# Side-chain changes in a minibinder against a bacterial Knr4/Smi1-like domain-containing protein

The binder covered a surface made mostly of loops on its target, a bacterial Knr4/Smi1-like domain-containing protein. One stretch was rich in glutamate and aspartate, while another mixed aromatic and aliphatic side chains with charged ones.

Target sequence: MQKINEIIVEIERDKECMVQKLPIPNKNVPLGLPDDLEFYLENYHSIVFFPEAPYSIKIVGLTEFERANKVLIGEENKEDISHNWFLIADDSNSQYITIDLSKDRWGYCYDSFWDRYGVVGEQAIIAKSFTELLERIYACKGQQWYWLQEDFISYGDAYDAI

Starting design, a three-helix minibinder of 81 residues: GKKLSREELVEIIKIRKVIINEYHKLRFYLVKLEAKGDPKDKEKIEELKKIIEFLLEVTDYLKEKAMKGRDPAEYYSVYSQ

Predicted structure:
Amino acid sequence: MQKINEIIVEIERDKECMVQKLPIPNKNVPLGLPDDLEFYLENYHSIVFFPEAPYSIKIVGLTEFERANKVLIGEENKEDISHNWFLIADDSNSQYITIDLSKDRWGYCYDSFWDRYGVVGEQAIIAKSFTELLERIYACKGQQWYWLQEDFISYGDAYDAI
Amino acid sequence: GKKLSREELVEIIKIRKVIINEYHKLRFYLVKLEAKGDPKDKEKIEELKKIIEFLLEVTDYLKEKAMKGRDPAEYYSVYSQ
Repeated sequence: MQKINEIIVEIERDKECMVQKLPIPNKNVPLGLPDDLEFYLENYHSIVFFPEAPYSIKIVGLTEFERANKVLIGEENKEDISHNWFLIADDSNSQYITIDLSKDRWGYCYDSFWDRYGVVGEQAIIAKSFTELLERIYACKGQQWYWLQEDFISYGDAYDAI
Repeated sequence: GKKLSREELVEIIKIRKVIINEYHKLRFYLVKLEAKGDPKDKEKIEELKKIIEFLLEVTDYLKEKAMKGRDPAEYYSVYSQ
């Protein structure tokens, strides 16, 4: 697995992507994050993958990194596993990606498009880490996102029994 | 079935948004009732489960109609309008 710093540097060197660094590392990043996500949020404001391509998507920064239910549903429920899901990506057209901060699925990323988000049985696990997510989005080179491709096989559903 | 017109696709997506919003409200209510664990809620819980399952069946049917004969890109692009 490529390290988080290596993949971000590779993305930054690609002129078709936009990486926005923070001038000073952010000391207010929440505790208890996966190391790769923490590194990103401490040092970067955003990554925009291929803004001029058909399948552009933005990785958010700390100010937009918040509990997904509050933003996507307008309601929270601490009794549901989705309480632990946080927004990490947004294409400005209701394609969201969430990252799970629960102990059991720590760092898992979900396809959270508006018509699938929070629907039991439709919460595809599209990456097992933030680093994997970045690697696979970058590999698409601005074409159809990998989780939408016909040959995509998810790791399962967020609501599957553990 | 045949491929829906662009206009029909927009209408089905609007309907699906309403159904999915109701699904979220009912499922969160169900989760809260199950967490509370009050035996008096048993019948209500079972009724909610049936309603939620019906909403999923309806939205799945509508999605199948919306996607029929379409490149997925067409479906995903409608919302940007």

All structures and outcomes were computed, with each verdict resting on a prediction of the interface and none on an assay. Every variant was made from, and compared with, the best design so far, called the reference.

1. Arg27Glu + Tyr75Met. Arg27, in the binder's first helix, formed a salt bridge with target Asp80, lay against Val120 and hydrogen-bonded to Tyr159. Binder Tyr75, in the third helix, hydrogen-bonded to target Asp115. The variant came out far behind in the prediction. The binder adopted a different pose, with Glu27 against target Ile24 and Met75 against target Leu31. Reversing the charge beside Asp80 was a plausible cause, though the mutations were not separated.

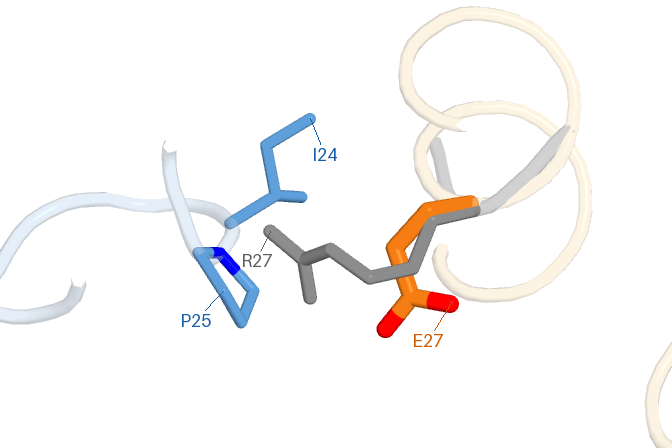
Arg27Glu near target Ile24 and Pro25, with the old binder laid onto the new pose, the old side chain gray, the new one orange and target residues blue. Here and below, any dashes link polar atoms that lie close in one sampled model; some don't hold up in repeat predictions, and the text doesn't count them.

2. Phe28Leu. This first-helix ring rested against target Asn69, Ile73, Glu75, Glu76, Asn77 and Asp80. In the prediction, leucine came out behind the starting design. It reached only Asn77, and new packing elsewhere, on target Gly118 and Val119, apparently did not compensate in this background.

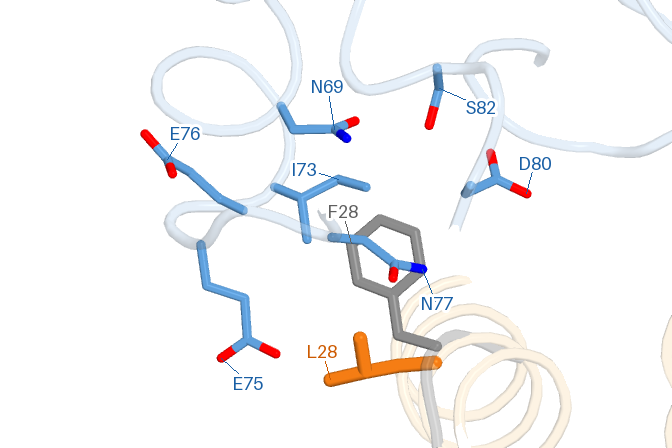
Phe28Leu among target Asn69, Ile73, Glu75, Glu76, Asn77 and Asp80.

3. Arg16Met. The first-helix arginine lay against target Asp115 and formed a salt bridge with it. This variant came out ahead in the prediction and became the reference. Met16 settled against target Trp114, while binder His24 gained contact with target Tyr117 and binder Leu56 with target Val119. A flexible nonpolar chain on the indole probably offered more than the ion pair, whose partners must shed water to meet.

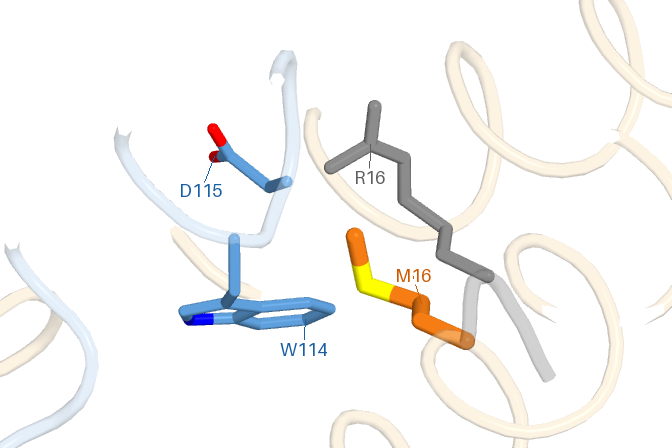
Arg16Met beside target Trp114 and Asp115.

4. Phe28Leu, now with Met16 present. The ring still spanned the same target residues between Asn69 and Asp80. The prediction put the variant about level with the reference. Leucine touched target Glu75 as well as Asn77 here, which may have softened the loss of the ring.

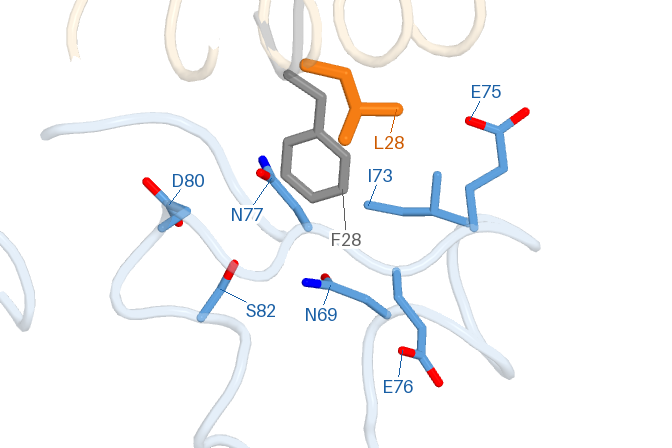
Phe28Leu with target Ile73, Glu75, Asn77 and Asp80 nearby.

5. Phe28Asn + Tyr76Phe. Phe28 covered target Ile73 and the adjoining acidic loop. Binder Tyr76, in the third helix, touched target Phe113 and Leu148 and hydrogen-bonded to Arg116. The pair came out far behind in the prediction. Asn28 hydrogen-bonded to target Glu75 and Asn77 but gave up most of the ring's packing, while Phe76 added target Trp145 and lost the Arg116 bond. Reduced nonpolar coverage at position 28 was a possible cause, but either mutation could have contributed.

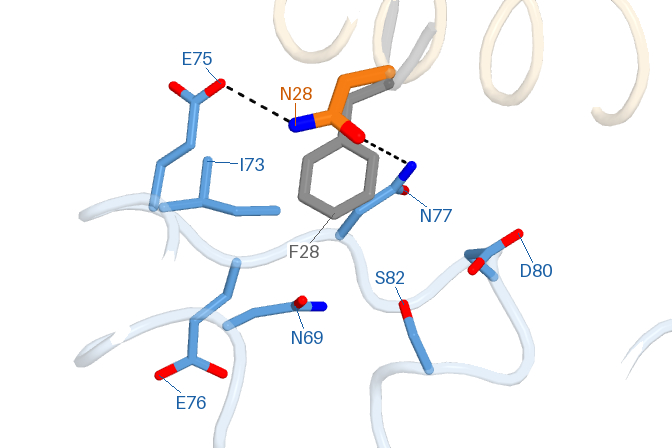
Phe28Asn facing target Ile73, Glu75, Asn77 and Asp80.

6. Val31Lys + Tyr76Trp. First-helix Val31 sat against target Glu79 and Asp80, and Tyr76 engaged target Phe113, Leu148 and Arg116. The prediction left this variant far behind. Lys31 formed a salt bridge with Asp80 but left Glu79, and Trp76 kept the nonpolar contacts without the Arg116 bond. Lysine may have fitted less snugly than valine, or tryptophan may have been too bulky.

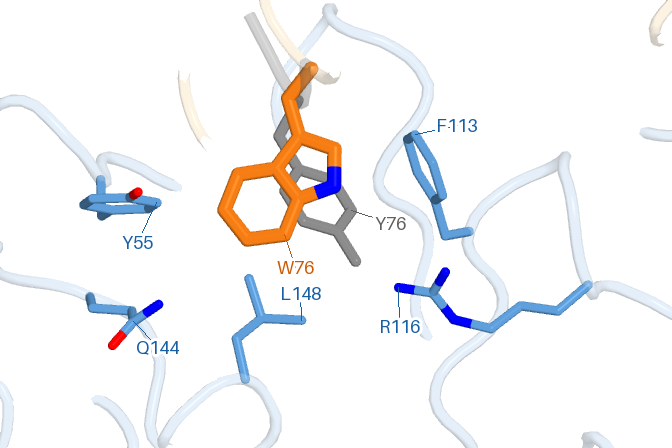
Tyr76Trp among target Tyr55, Phe113, Arg116, Gln144 and Leu148.

7. Ala73Met. This small third-helix residue touched target Tyr55. Methionine came out roughly even with the reference and was not kept. It retained that contact and added a backbone hydrogen bond to Tyr55, suggesting room for a larger side chain, though this one brought no clear benefit.

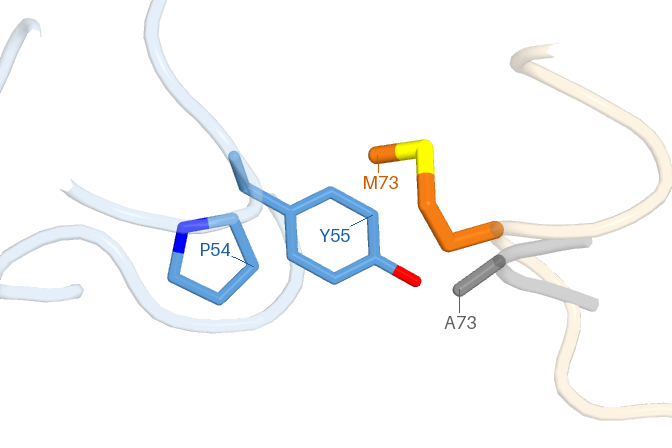
Ala73Met next to target Pro54 and Tyr55.

8. Tyr76His. The tyrosine lay on target Phe113 and Leu148 and bonded to Arg116. The predicted standing was essentially unchanged. His76 kept Phe113 and made a backbone hydrogen bond to target Asn93, while binder Lys63 gained a salt bridge with target Glu122. Such gains may have offset the loss of the Leu148 and Arg116 contacts.

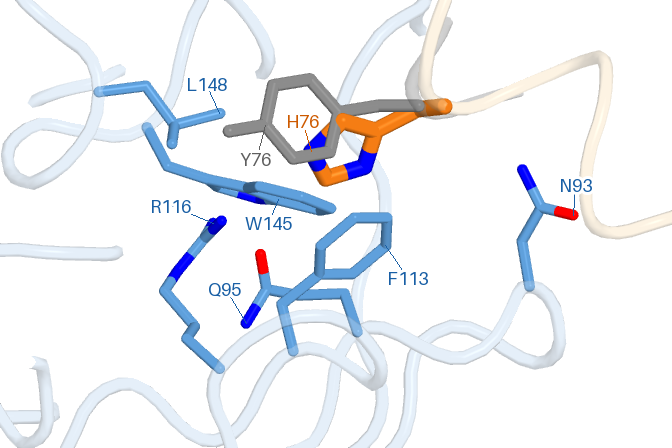
Tyr76His near target Asn93, Phe113, Arg116 and Leu148.

9. Arg27Thr. The arginine paired with target Asp80 and hydrogen-bonded to Tyr159 and the Gly118 backbone. Threonine came out far behind in the prediction. It held no lasting contact with the target, and binder Phe28 lost touch with Asp80. A short neutral side chain apparently could not replace the reach and charge with which arginine linked separate target loops.

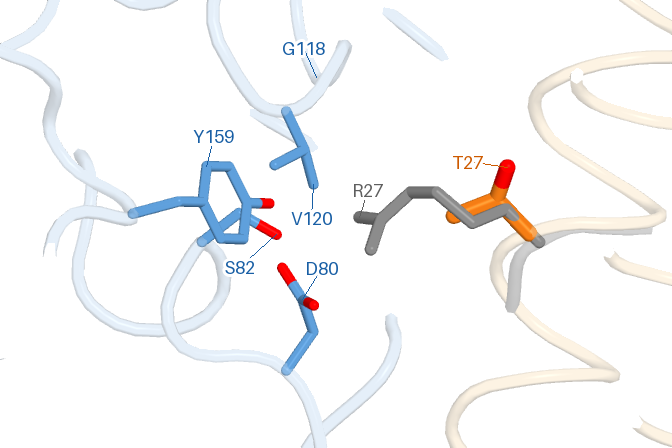
Arg27Thr with target Asp80, Gly118, Val120 and Tyr159.

10. Ile20Leu + Ala73Leu. Ile20, in the first helix, rested on target Trp114 and Asp115, and Ala73 on target Tyr55. Together the mutations came out ahead in the prediction, and both joined Met16 in the reference. Leu20 kept the same partners. Leu73 covered target Pro54 as well as Tyr55, with a backbone hydrogen bond to the latter. Wider nonpolar coverage there or a better fit at position 20 could have explained the gain, but neither leucine was tried alone.

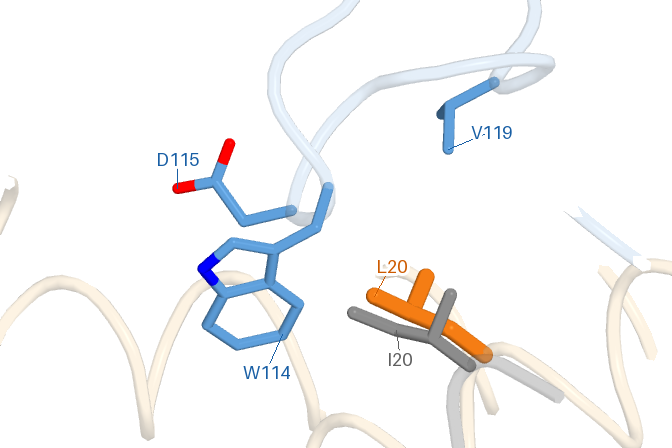
Ile20Leu beside target Trp114, Asp115 and Val119.

11. Arg27Leu + Tyr76Val. Arg27 engaged target Asp80, Gly118, Val120 and Tyr159, while Tyr76 met target Phe113, Arg116 and Leu148. This variant fell far behind the new reference. The prediction could not place the binder reliably, so no new contacts could be assigned. Losing arginine was a likely contributor, given the threonine result, and removing the ring may have added to the cost.

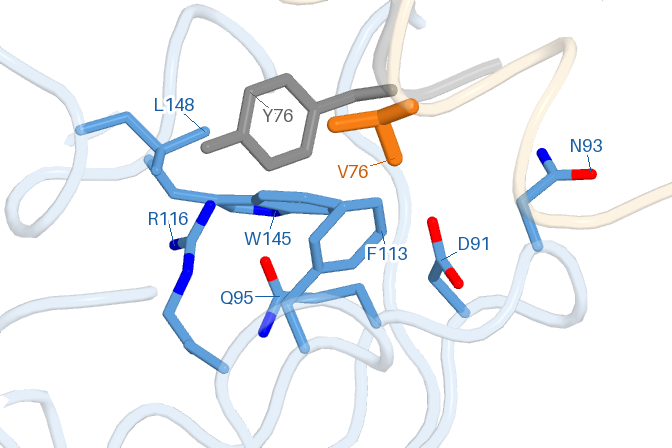
Tyr76Val, with the variant laid onto the earlier design's pose, near target Phe113, Arg116 and Leu148.

12. Ser5Thr + Tyr79Phe. Neither of these binder loop residues made a persistent target contact in the reference. The variant finished about level in the prediction. Thr5 stayed unengaged and Phe79 only grazed target Asn93 and Ser94, so these conservative changes were probably too peripheral to matter.

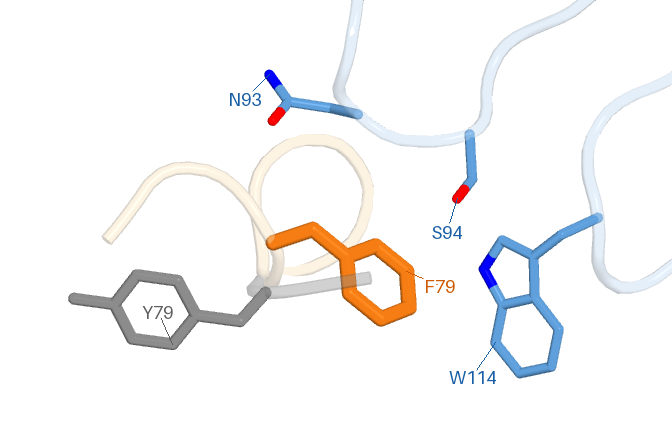
Tyr79Phe near target Asn93, Ser94 and Trp114.

13. Arg70Val. The arginine occupied a binder loop and had no regular partner on the target. Valine came out neither ahead nor behind to any clear degree. It also found no partner, which probably explained why removing the charge mattered so little.

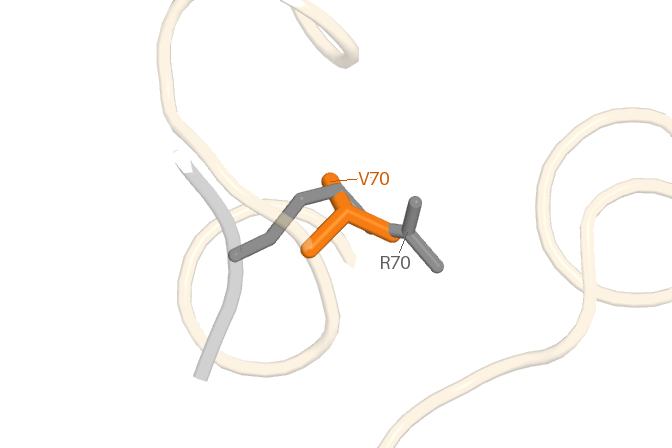
Arg70Val, with no target residue close enough to be drawn.

14. Arg27Val. The arginine connected target Asp80 with Gly118, Val120 and Tyr159. In the prediction, the variant came out far behind. Val27 made no stable contact, and binder Tyr23 lost its hydrogen bonds to the target backbone at Gly118 and Val120. As with threonine, the side chain seemed too short and lacked the charge, and the disruption extended to its neighbours.

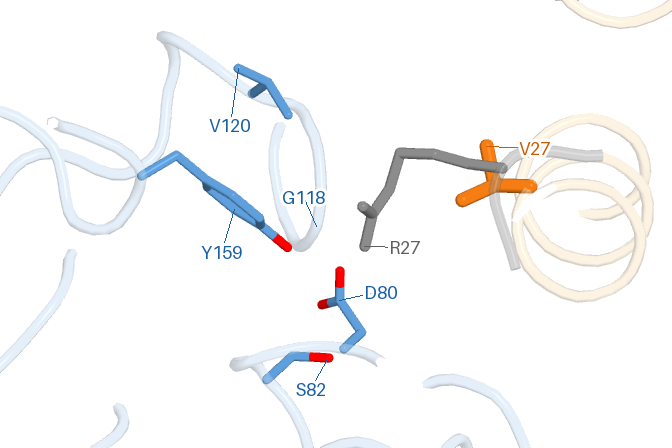
Arg27Val facing target Asp80, Gly118, Val120 and Tyr159.

15. Lys32Ser. This first-helix lysine leaned on target Asn77. The prediction showed little difference from the reference. Serine hydrogen-bonded to the same asparagine, apparently an even exchange for the packing.

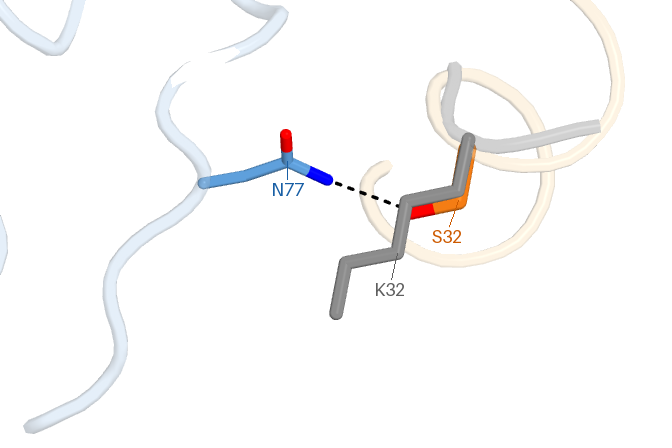
Lys32Ser beside target Asn77.

16. His24Met. The histidine, in the first helix, lay against target Ile73 and Gly118. Methionine came out about level in the prediction. It kept those partners, although binder Phe28 lost contact with target Ile73 and Glu76. Filling this space seemed to matter more than histidine's particular chemistry.

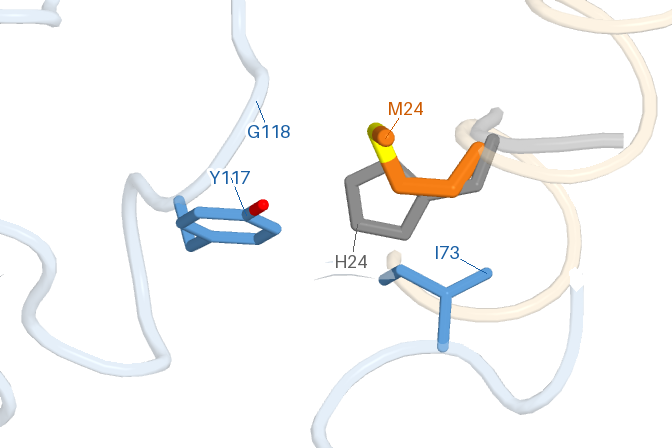
His24Met among target Ile73, Tyr117 and Gly118.

17. Tyr75Asn. The tyrosine rested on target Phe113 and hydrogen-bonded to Asp115. This variant came out behind in the prediction. Asn75 had no consistent target contact, and binder Lys63 exchanged its salt bridge with target Asp115 for one with Glu122. Asparagine can form hydrogen bonds, but it probably lacked the reach and ring surface useful here.

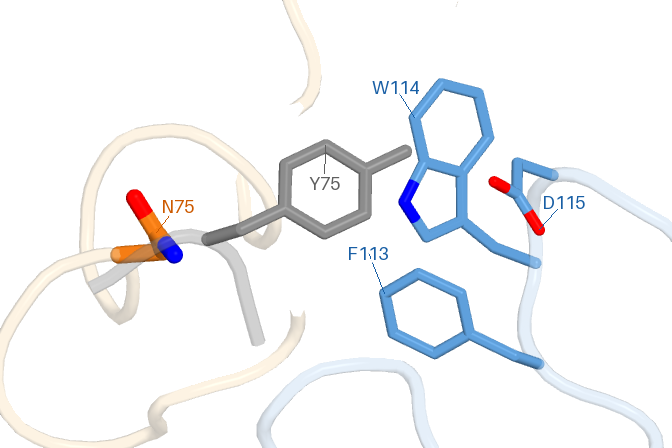
Tyr75Asn near target Phe113, Trp114 and Asp115.

The best design was variant 10, carrying Arg16Met + Ile20Leu + Ala73Leu. It came out far ahead of the starting design in the prediction, with a confidently modelled interface.

Final sequence: GKKLSREELVEIIKIMKVILNEYHKLRFYLVKLEAKGDPKDKEKIEELKKIIEFLLEVTDYLKEKAMKGRDPLEYYSVYSQ

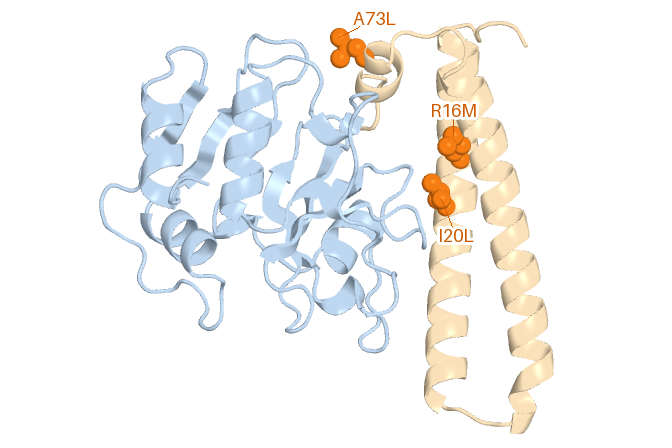
The whole final complex, with the target pale blue, the binder pale orange and side chains that differ from the start as orange spheres.

For this target, the predictions most clearly favored arginine at binder position 27, reaching target Asp80, Tyr159 and the Gly118 backbone. They also favored nonpolar packing around target Trp114, with methionine preferred to arginine at binder position 16. Leucines at binder positions 20 and 73 helped as a pair, the latter lying over target Pro54 and Tyr55. Tyrosine suited binder position 75, where it met target Phe113 and Asp115.

Phenylalanine was the safest choice at binder position 28, since leucine matched it in only one of two backgrounds. Position 76 accepted tyrosine or histidine, position 24 histidine or methionine, and position 32 lysine or serine. The predictions argued against replacing Arg27 or shortening Tyr75, and against the combinations Phe28Asn + Tyr76Phe and Val31Lys + Tyr76Trp. Although the surface was acidic, they gave no support to trading nonpolar packing for additional salt bridges.